Q: How can an antibody grip a helical surface where charged and polar side chains surround a few nonpolar ones? Water competes for every polar contact on this target, the LXG domain of a WXG superfamily protein from Isobaculum melis.

Target: MGHTYDFCTTMVNKWCGMIDDAMTSVSKEVSDMDFDNVVQREQMEEYLNEYLVTCRNFQEALRAYYFK

Starting antibody Fv: VH: EVQLVESGGGLVQPGGSLRLSCAASGYTNDFDFMNWVRQAPGKGLEWVGWIIETYRLKTYAADFKRRFTFSLDTSKSTAYLQMNSLRAEDTAVYYCAKDLNWDGYYPPRMNVWGQGTLVTVSS VL: DIQMTQSPSSLSASVGDRVTITCSASQDIMPPLNWYQQKPGKAPKVLIYFASNLESGVPSRFSGSGSGTDFTLTISSLQPEDFATYYCQQTFRSRQTFGQGTKVEIK

Here is the predicted structure of the unmutated complex.
Amino acid sequence: MGHTYDFCTTMVNKWCGMIDDAMTSVSKEVSDMDFDNVVQREQMEEYLNEYLVTCRNFQEALRAYYFK
Amino acid sequence: EVQLVESGGGLVQPGGSLRLSCAASGYTNDFDFMNWVRQAPGKGLEWVGWIIETYRLKTYAADFKRRFTFSLDTSKSTAYLQMNSLRAEDTAVYYCAKDLNWDGYYPPRMNVWGQGTLVTVSS
Amino acid sequence: DIQMTQSPSSLSASVGDRVTITCSASQDIMPPLNWYQQKPGKAPKVLIYFASNLESGVPSRFSGSGSGTDFTLTISSLQPEDFATYYCQQTFRSRQTFGQGTKVEIK
Repeated sequence: MGHTYDFCTTMVNKWCGMIDDAMTSVSKEVSDMDFDNVVQREQMEEYLNEYLVTCRNFQEALRAYYFK
Repeated sequence: EVQLVESGGGLVQPGGSLRLSCAASGYTNDFDFMNWVRQAPGKGLEWVGWIIETYRLKTYAADFKRRFTFSLDTSKSTAYLQMNSLRAEDTAVYYCAKDLNWDGYYPPRMNVWGQGTLVTVSS
Repeated sequence: DIQMTQSPSSLSASVGDRVTITCSASQDIMPPLNWYQQKPGKAPKVLIYFASNLESGVPSRFSGSGSGTDFTLTISSLQPEDFATYYCQQTFRSRQTFGQGTKVEIK
């Protein structure tokens, strides 16, 4: 049980780290984009915000499933 | 062990500006995000927004988006809330709060809070 | 933005009572919902996160449940230190929102 728990913890942290890397990469790309106007920029930032929140909620769902 | 201390509150006239600080102590890892929450006297909690330096992202509740600005100074473990164009309805206790986590993988819940700093907007 | 409506706005209860507070969302949000306790003059304290997870150090008489739009905080046997105001918070969307609060008073 203990080493099985340790293995699950390691794998969940790895999966969550891959999601963090994706979030960082996408955030950097959006920050570097050139927009035609304020409205276009704000819309893209809204999409990014919701993507990031969804990613974080998925990470929590993974942890809740494996560490409850 | 981790403590958050807000400062910079006070009396300001309508239309004025004020900068709040939130200093963290006892924090051993990267200082990369902060929530701001306010509470008007006798009223409930209102989320103002958050800043996440790792993602270069700031999210504001709609009422504050064009008047308030968040920033972080990671070298001083301090978050800032710049408030402009203040109105009487901005009178509130302002809290900073954050989720403590080991490695940044937990979703934000606010499990450590400062004690708050009062902002009063009055003629 | 997602509206969070708490019920009741206030209640009176005696020590030992079972207390139930509800929080309704204007759209489906499960499970990113937190519950906080706040005593007068103090900062809020998280009790429950992700709808049903008990925060470390919070007494087991507190529990959370719910699905979709309707969420419940339950205090199984109210203690003198539980007289406070309780708030729910959705973190399902990027713009987070709190319920208006439920004040629990001594009867």

A: Every structure and binding effect here is predicted by computation, and none is measured. H: and L: mark the antibody's heavy and light chains, target residues have no prefix, and numbering is sequential along each chain. Each variant is built on and compared with the incumbent, the best design so far.

Q: What does H:P108L do in CDR-H3?

A: The starting design has no reliable pose, so the proline's contacts are unknown. The variant ranks higher and becomes the incumbent. Leucine only grazes E60, which explains little; replacing a rigid proline may let the loop adopt a better shape.

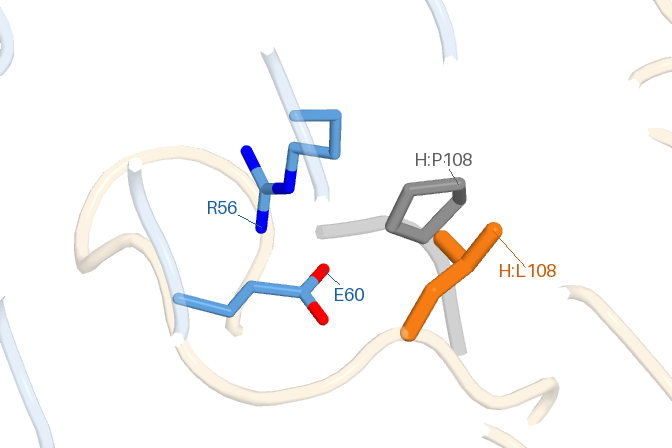
H:P108L near R56 and E60, with the old side chain gray, the new one orange and target residues blue. These views use one predicted model apiece and draw its polar contacts as dashes; a bond that most other predictions lack is treated as absent in the text.

Q: And L:R93V, where the CDR-L3 arginine forms a salt bridge with E50?

A: Predicted binding is about the same, so the incumbent stays. Valine brushes E50 and V53, suggesting that the charge pair is dispensable.

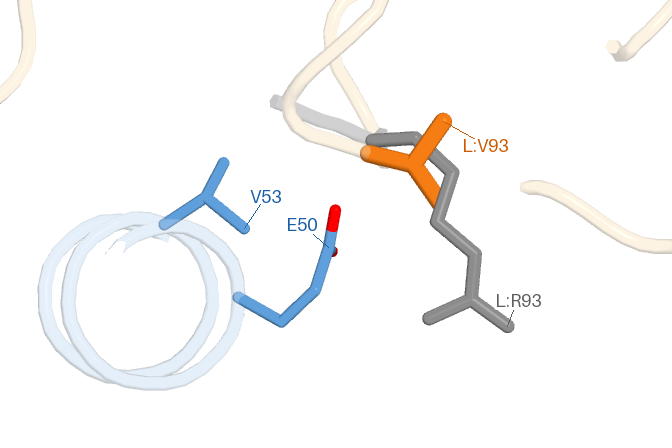
L:R93V beside E50 and V53.

Q: H:Y105 in CDR-H3 rests against D20. What about H:Y105F?

A: It ranks level and is not kept. Phenylalanine also rests on D20, while H:R56 gains a hydrogen bond to S31. The tyrosine hydroxyl seems to add little here.

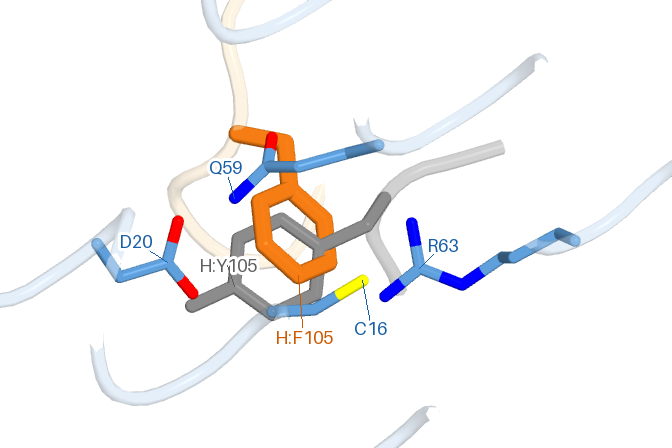
H:Y105F near D20 and R63, with the old binder laid onto the new pose.

Q: In CDR-H2, H:Y55 lies against M23 and H:L57 against N49. How do H:Y55H and H:L57R fare together?

A: They are predicted to impair binding. Histidine sits on T24, and arginine lies along S27, K28 and S31, hydrogen-bonding to S31 and the S27 backbone. H:K65 loses its salt bridge with E42. The new polar contacts may not repay the lost ones.

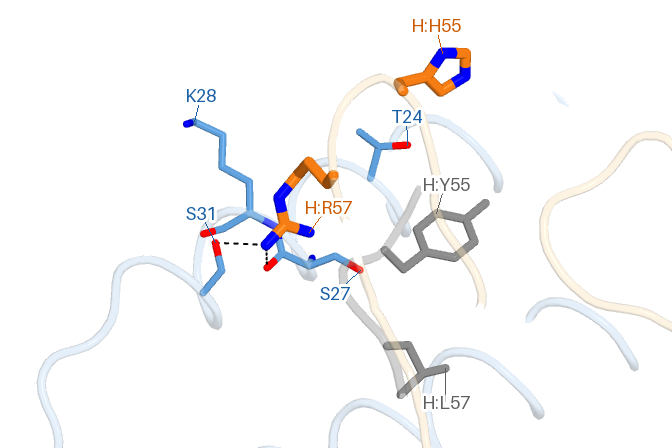
H:Y55H and H:L57R near T24, S27, K28 and S31, with the old binder laid onto the new pose.

Q: What of H:Y105E, H:Y106S and L:F92Y?

A: H:Y105 rests on D20, H:Y106 grazes R56, and L:F92 grazes V53 and N57. Expected affinity hardly changes, and the incumbent remains. The glutamate lies against R63 with a backbone hydrogen bond, and further backbone bonds link the serine to R56 and L:T91 to N57. L:Y92 keeps the same light contacts. These bonds may offset the loss of the CDR-H3 rings.

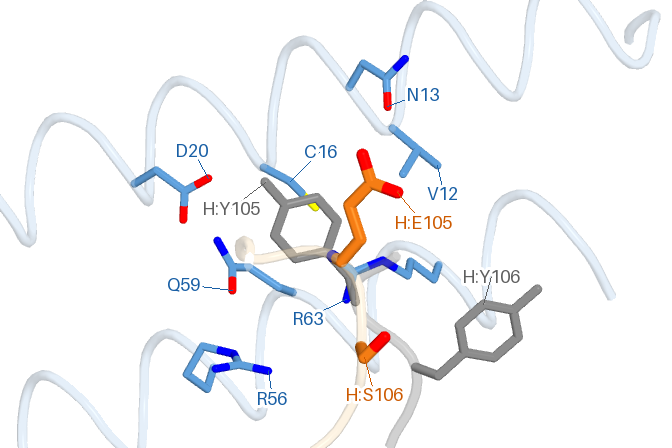
H:Y105E and H:Y106S near D20, R56 and R63.

Q: What happens with L:R93G, at the arginine that pairs with E50?

A: It ranks far lower, and no dependable pose emerges. Since valine is tolerated, lost charge is an unlikely full explanation. Glycine may leave CDR-L3 too flexible.

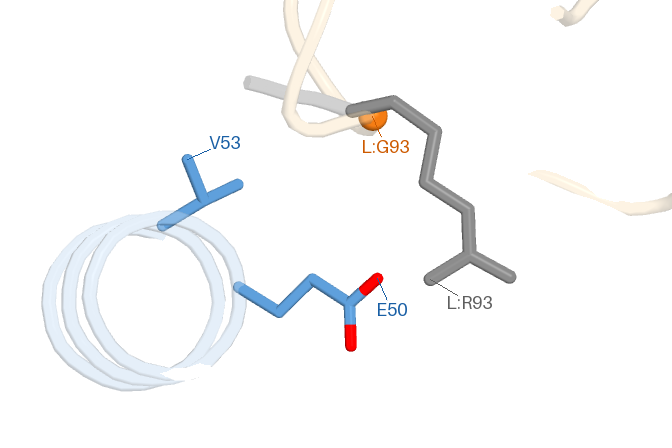
L:R93G with E50 and V53.

Q: How about H:Y105L, H:Y106G and L:F50A?

A: The tyrosines rest on D20 and graze R56, respectively, while L:F50 in CDR-L2 just reaches E60. The combination is expected to hurt, and the antibody cannot be placed reliably. Removing three rings and adding a glycine may cost both surface and loop shape, but no single substitution can be blamed.

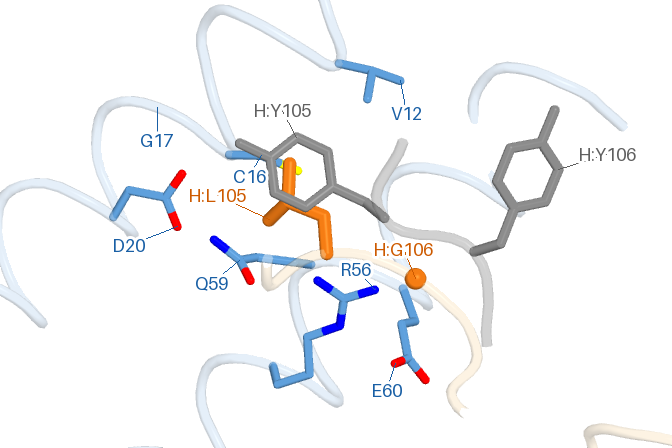
H:Y105L and H:Y106G near D20, R56 and E60, with the variant laid onto the earlier design's pose.

Q: And if L:R93S replaces the partner of E50?

A: That is expected to reduce affinity. Serine brushes E50 and V53 just as valine does, so contacts don't explain the difference. Arginine and valine may supply nonpolar bulk or loop support that serine and glycine lack.

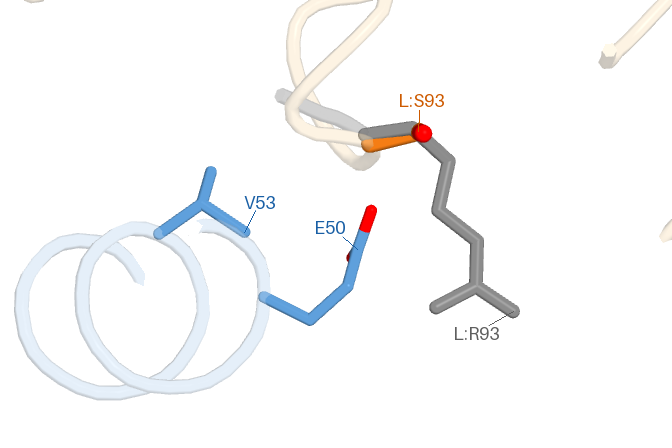
L:R93S beside E50 and V53.

Q: What comes of H:R56G, H:Y105R and L:S94Q?

A: Beforehand, H:R56 skims K28 and S31, H:Y105 rests on D20, and L:S94 touches N49 and hydrogen-bonds to E50. The variant ranks about equal and is set aside. Glycine makes no lasting contact, and the new arginine lies against the like-charged R63. Glutamine still touches N49 and bonds to both E46 and E50, while H:L57 reaches E45. Gains and penalties may cancel.

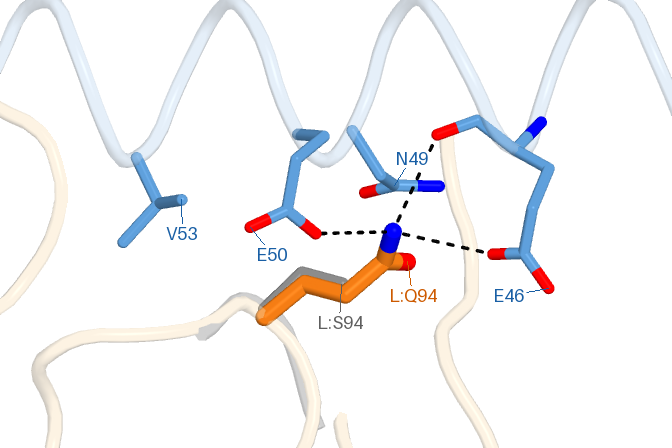
L:S94Q among E46, N49, E50 and V53.

Q: Suppose H:Y55E, H:Y105F and L:F50Y replace the rings on M23, on D20 and at the edge of E60?

A: The variant ranks lower, and its pose shifts. Glutamate finds no stable partner, phenylalanine covers D20 and M23, and L:Y50 settles on E60. Among other changes, H:D103 gains a salt bridge with R63 and H:K65 loses its own with E42. H:Y105F alone is neutral, so the lost ring at H:55 is a plausible, unproven cause.

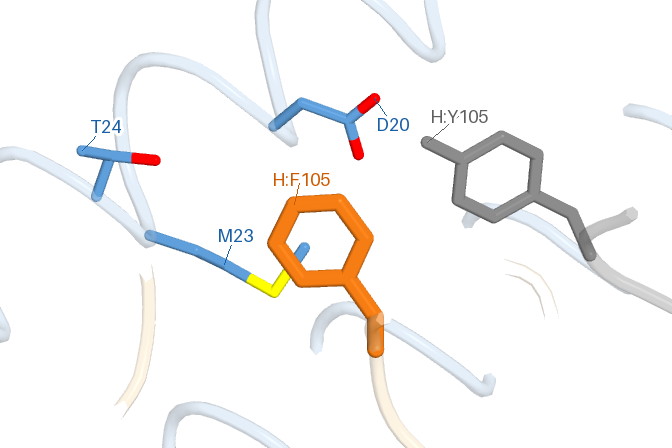
H:Y105F near D20, M23 and T24, with the old binder laid onto the new pose.

Q: What does L:F92Y do alone, where phenylalanine skims V53 and N57?

A: It leaves predicted binding essentially unchanged and is not kept. Tyrosine skims the same residues, its hydroxyl apparently finding no use.

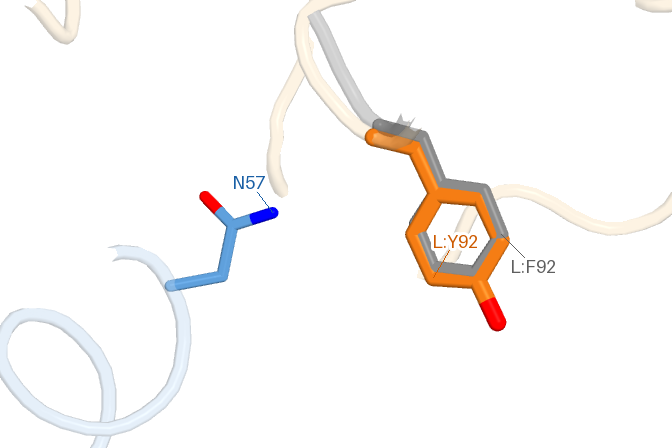
L:F92Y beside N57.

Q: What about H:Y55N, H:T59Q and H:Y106Q?

A: H:Y55 lies on M23, while H:T59 and H:Y106 only graze N49 and R56, respectively. This set is predicted to improve binding and becomes the incumbent. Asparagine merely brushes S27 and L52, but H:Q59 hydrogen-bonds to E46, and H:Q106 fits against L52 and V53 with a backbone bond to R56. H:W50 and H:K58 engage N49, and H:L57 meets E45. The closer fit may outweigh losing the salt bridges from H:K65 to E42 and L:R93 to E50, though the credit cannot be divided.

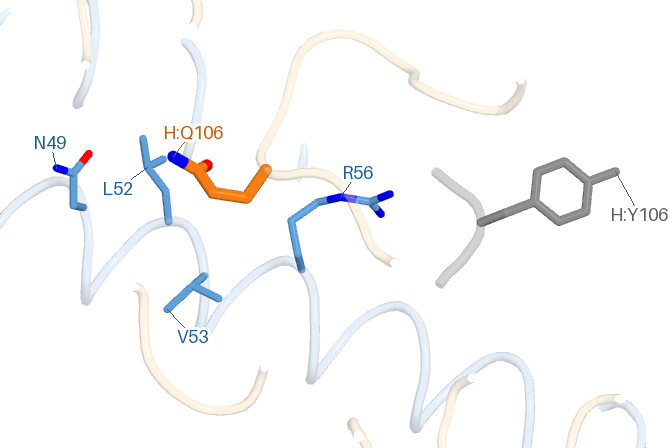
H:Y106Q near L52, V53 and R56, with the old binder laid onto the new pose.

Q: With those glutamines engaging E46 and the L52, V53 and R56 patch, what do H:Q59T and H:Q106T do?

A: The pair is expected to reduce affinity. H:T59 bonds to N49 instead of E46. H:T106 keeps L52 and V53 but lacks the backbone bond to R56, and H:Y105 also leaves R56. Glutamine's longer reach may matter at either or both positions.

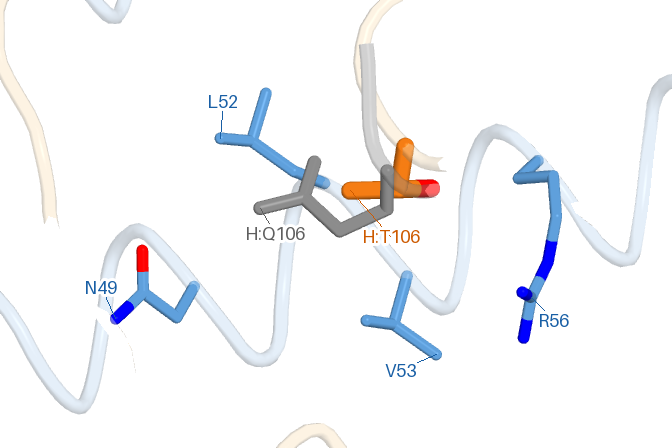
H:Q106T near N49, L52, V53 and R56.

Q: And H:F33M with H:N55Y?

A: H:F33 in CDR-H1 has no lasting target contact, and H:N55 brushes S27 and L52. The variant ranks higher and takes over as incumbent. Methionine makes no lasting contact either, but the restored tyrosine spreads over M23, S27 and L52. H:W50 now hydrogen-bonds to N49 and lies against L52 and V53, while H:D103 loses a salt bridge with R56 and H:Y105 leaves M23. A ring covering nonpolar surface is a plausible explanation, although methionine could contribute indirectly.

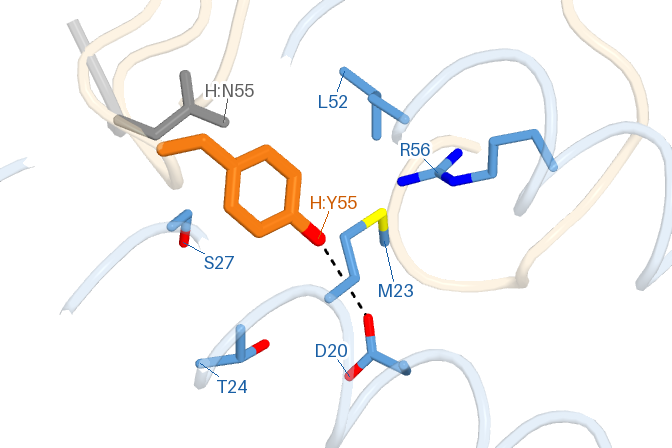
H:N55Y near M23, S27 and L52.

Q: L:F50 now lies against N57 and E60. How does L:F50H compare?

A: It is expected to hurt. Histidine retains only E60, although H:R56 gains contact with S31 and a salt bridge with D32. The smaller, more polar ring probably covers this stretch of helix less well.

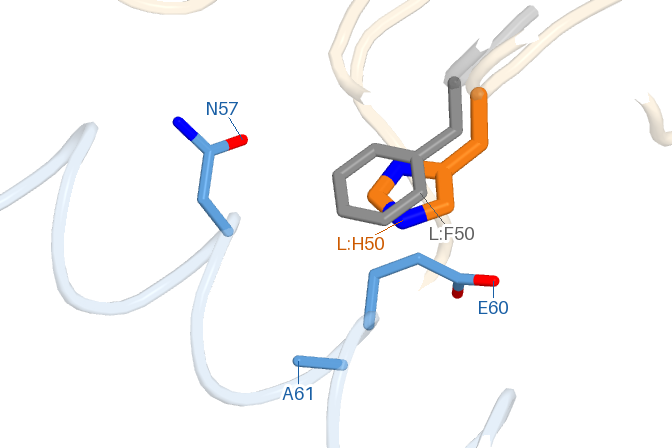
L:F50H beside N57, E60 and A61.

Q: What follows from H:Q59T, H:Y105D and L:R93Y?

A: H:Q59 bonds to E46 and touches N49. H:Y105 lies against C16, D20 and the target's Q59, with a backbone bond to R63, and L:R93 skims E50 and V53. The set is predicted to impair binding severely, leaving no trustworthy pose. Aspartate near D20 and a lost bond to E46 are possible causes, but neither is isolated.

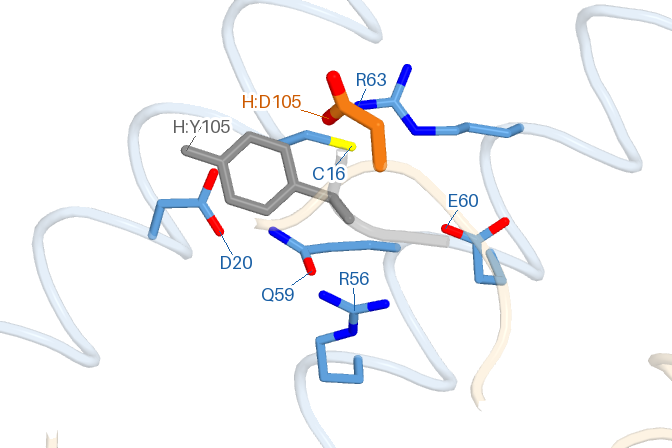
H:Y105D with the target's C16, D20, Q59 and R63.

Q: How about H:Y55R, H:R56P and H:Y105D?

A: H:Y55 covers M23, S27 and L52, H:R56 skims S31, and H:Y105 occupies the patch around D20. This variant ranks lower. Proline rests on S31, but arginine only brushes T24 and S27, and aspartate sits close to D20. Lost aromatic cover and repulsion between the acids may both contribute.

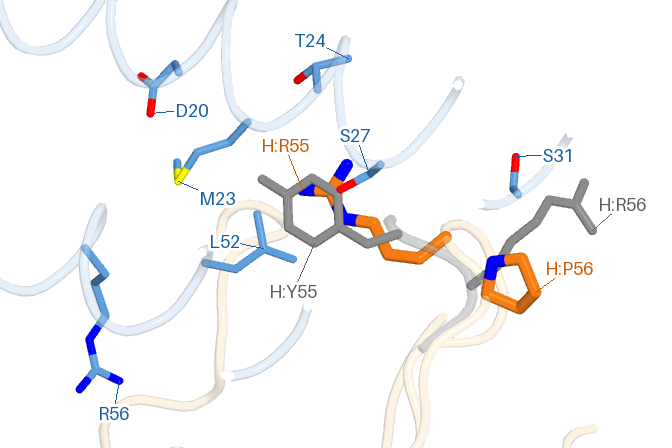
H:Y55R and H:R56P near M23, T24, S27 and S31.

Q: And H:F31N, at a CDR-H1 residue with no lasting target contact?

A: It is expected to enhance affinity and becomes the incumbent. Asparagine has no lasting contact either. Elsewhere, H:K65 settles on E42, H:Q106 on R56, and H:Y105 moves from D20 to R63, while H:W102 leaves L52 and R56. The effect seems indirect, and the contacts don't reveal its cause.

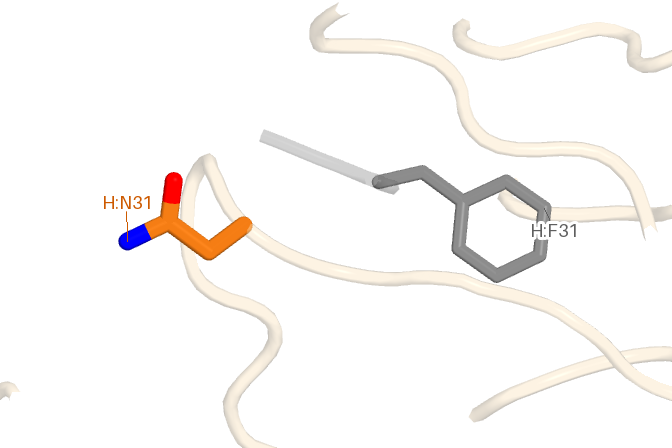
H:F31N, with the old binder laid onto the new pose and no target residue close enough to draw.

Q: Which design is best overall?

A: That one, carrying H:F31N, H:F33M, H:T59Q, H:Y106Q and H:P108L with an unchanged light chain. It ranks far higher than the start, and its interface is predicted with confidence.

Final Fv: VH: EVQLVESGGGLVQPGGSLRLSCAASGYTNDNDMMNWVRQAPGKGLEWVGWIIETYRLKQYAADFKRRFTFSLDTSKSTAYLQMNSLRAEDTAVYYCAKDLNWDGYQPLRMNVWGQGTLVTVSS VL: DIQMTQSPSSLSASVGDRVTITCSASQDIMPPLNWYQQKPGKAPKVLIYFASNLESGVPSRFSGSGSGTDFTLTISSLQPEDFATYYCQQTFRSRQTFGQGTKVEIK

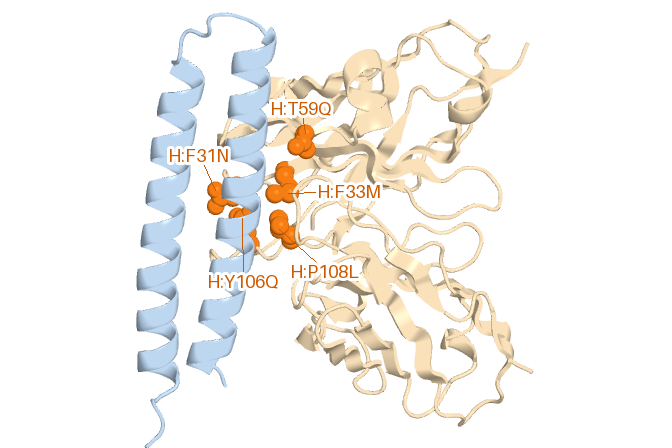
The final complex, with the target pale blue, the binder pale orange and side chains that differ from the start as orange spheres.

Q: So what does this target want from a binder?

A: The predictions favor uncharged cover across the helices. H:Y55 spans M23, T24, S27 and L52, H:L57 lies on E45, L48 and N49, H:W50 and H:L108 meet V53, and L:F50 covers N57, E60 and A61. In CDR-H3, H:Q106 rests on R56, and H:Y105, at a fairly tolerant position, on E60 and R63.

They also favor neutral hydrogen-bonding groups, with H:Q59 at E46, H:W50 at N49 and L:S94 at E50. Positive side chains suit the acidic end of the site, where H:K65, H:R66 and L:R95 form salt bridges to the E42 and E46 pair.

The predictions disfavor glycine or serine at L:93 and histidine at L:50, and prefer leucine to proline at H:108. Less certainly, because the evidence comes from combined substitutions, they disfavor a charge at H:55 and aspartate at H:105. Residues without steady target contact matter too, as the preference for asparagine over phenylalanine at H:31 suggests.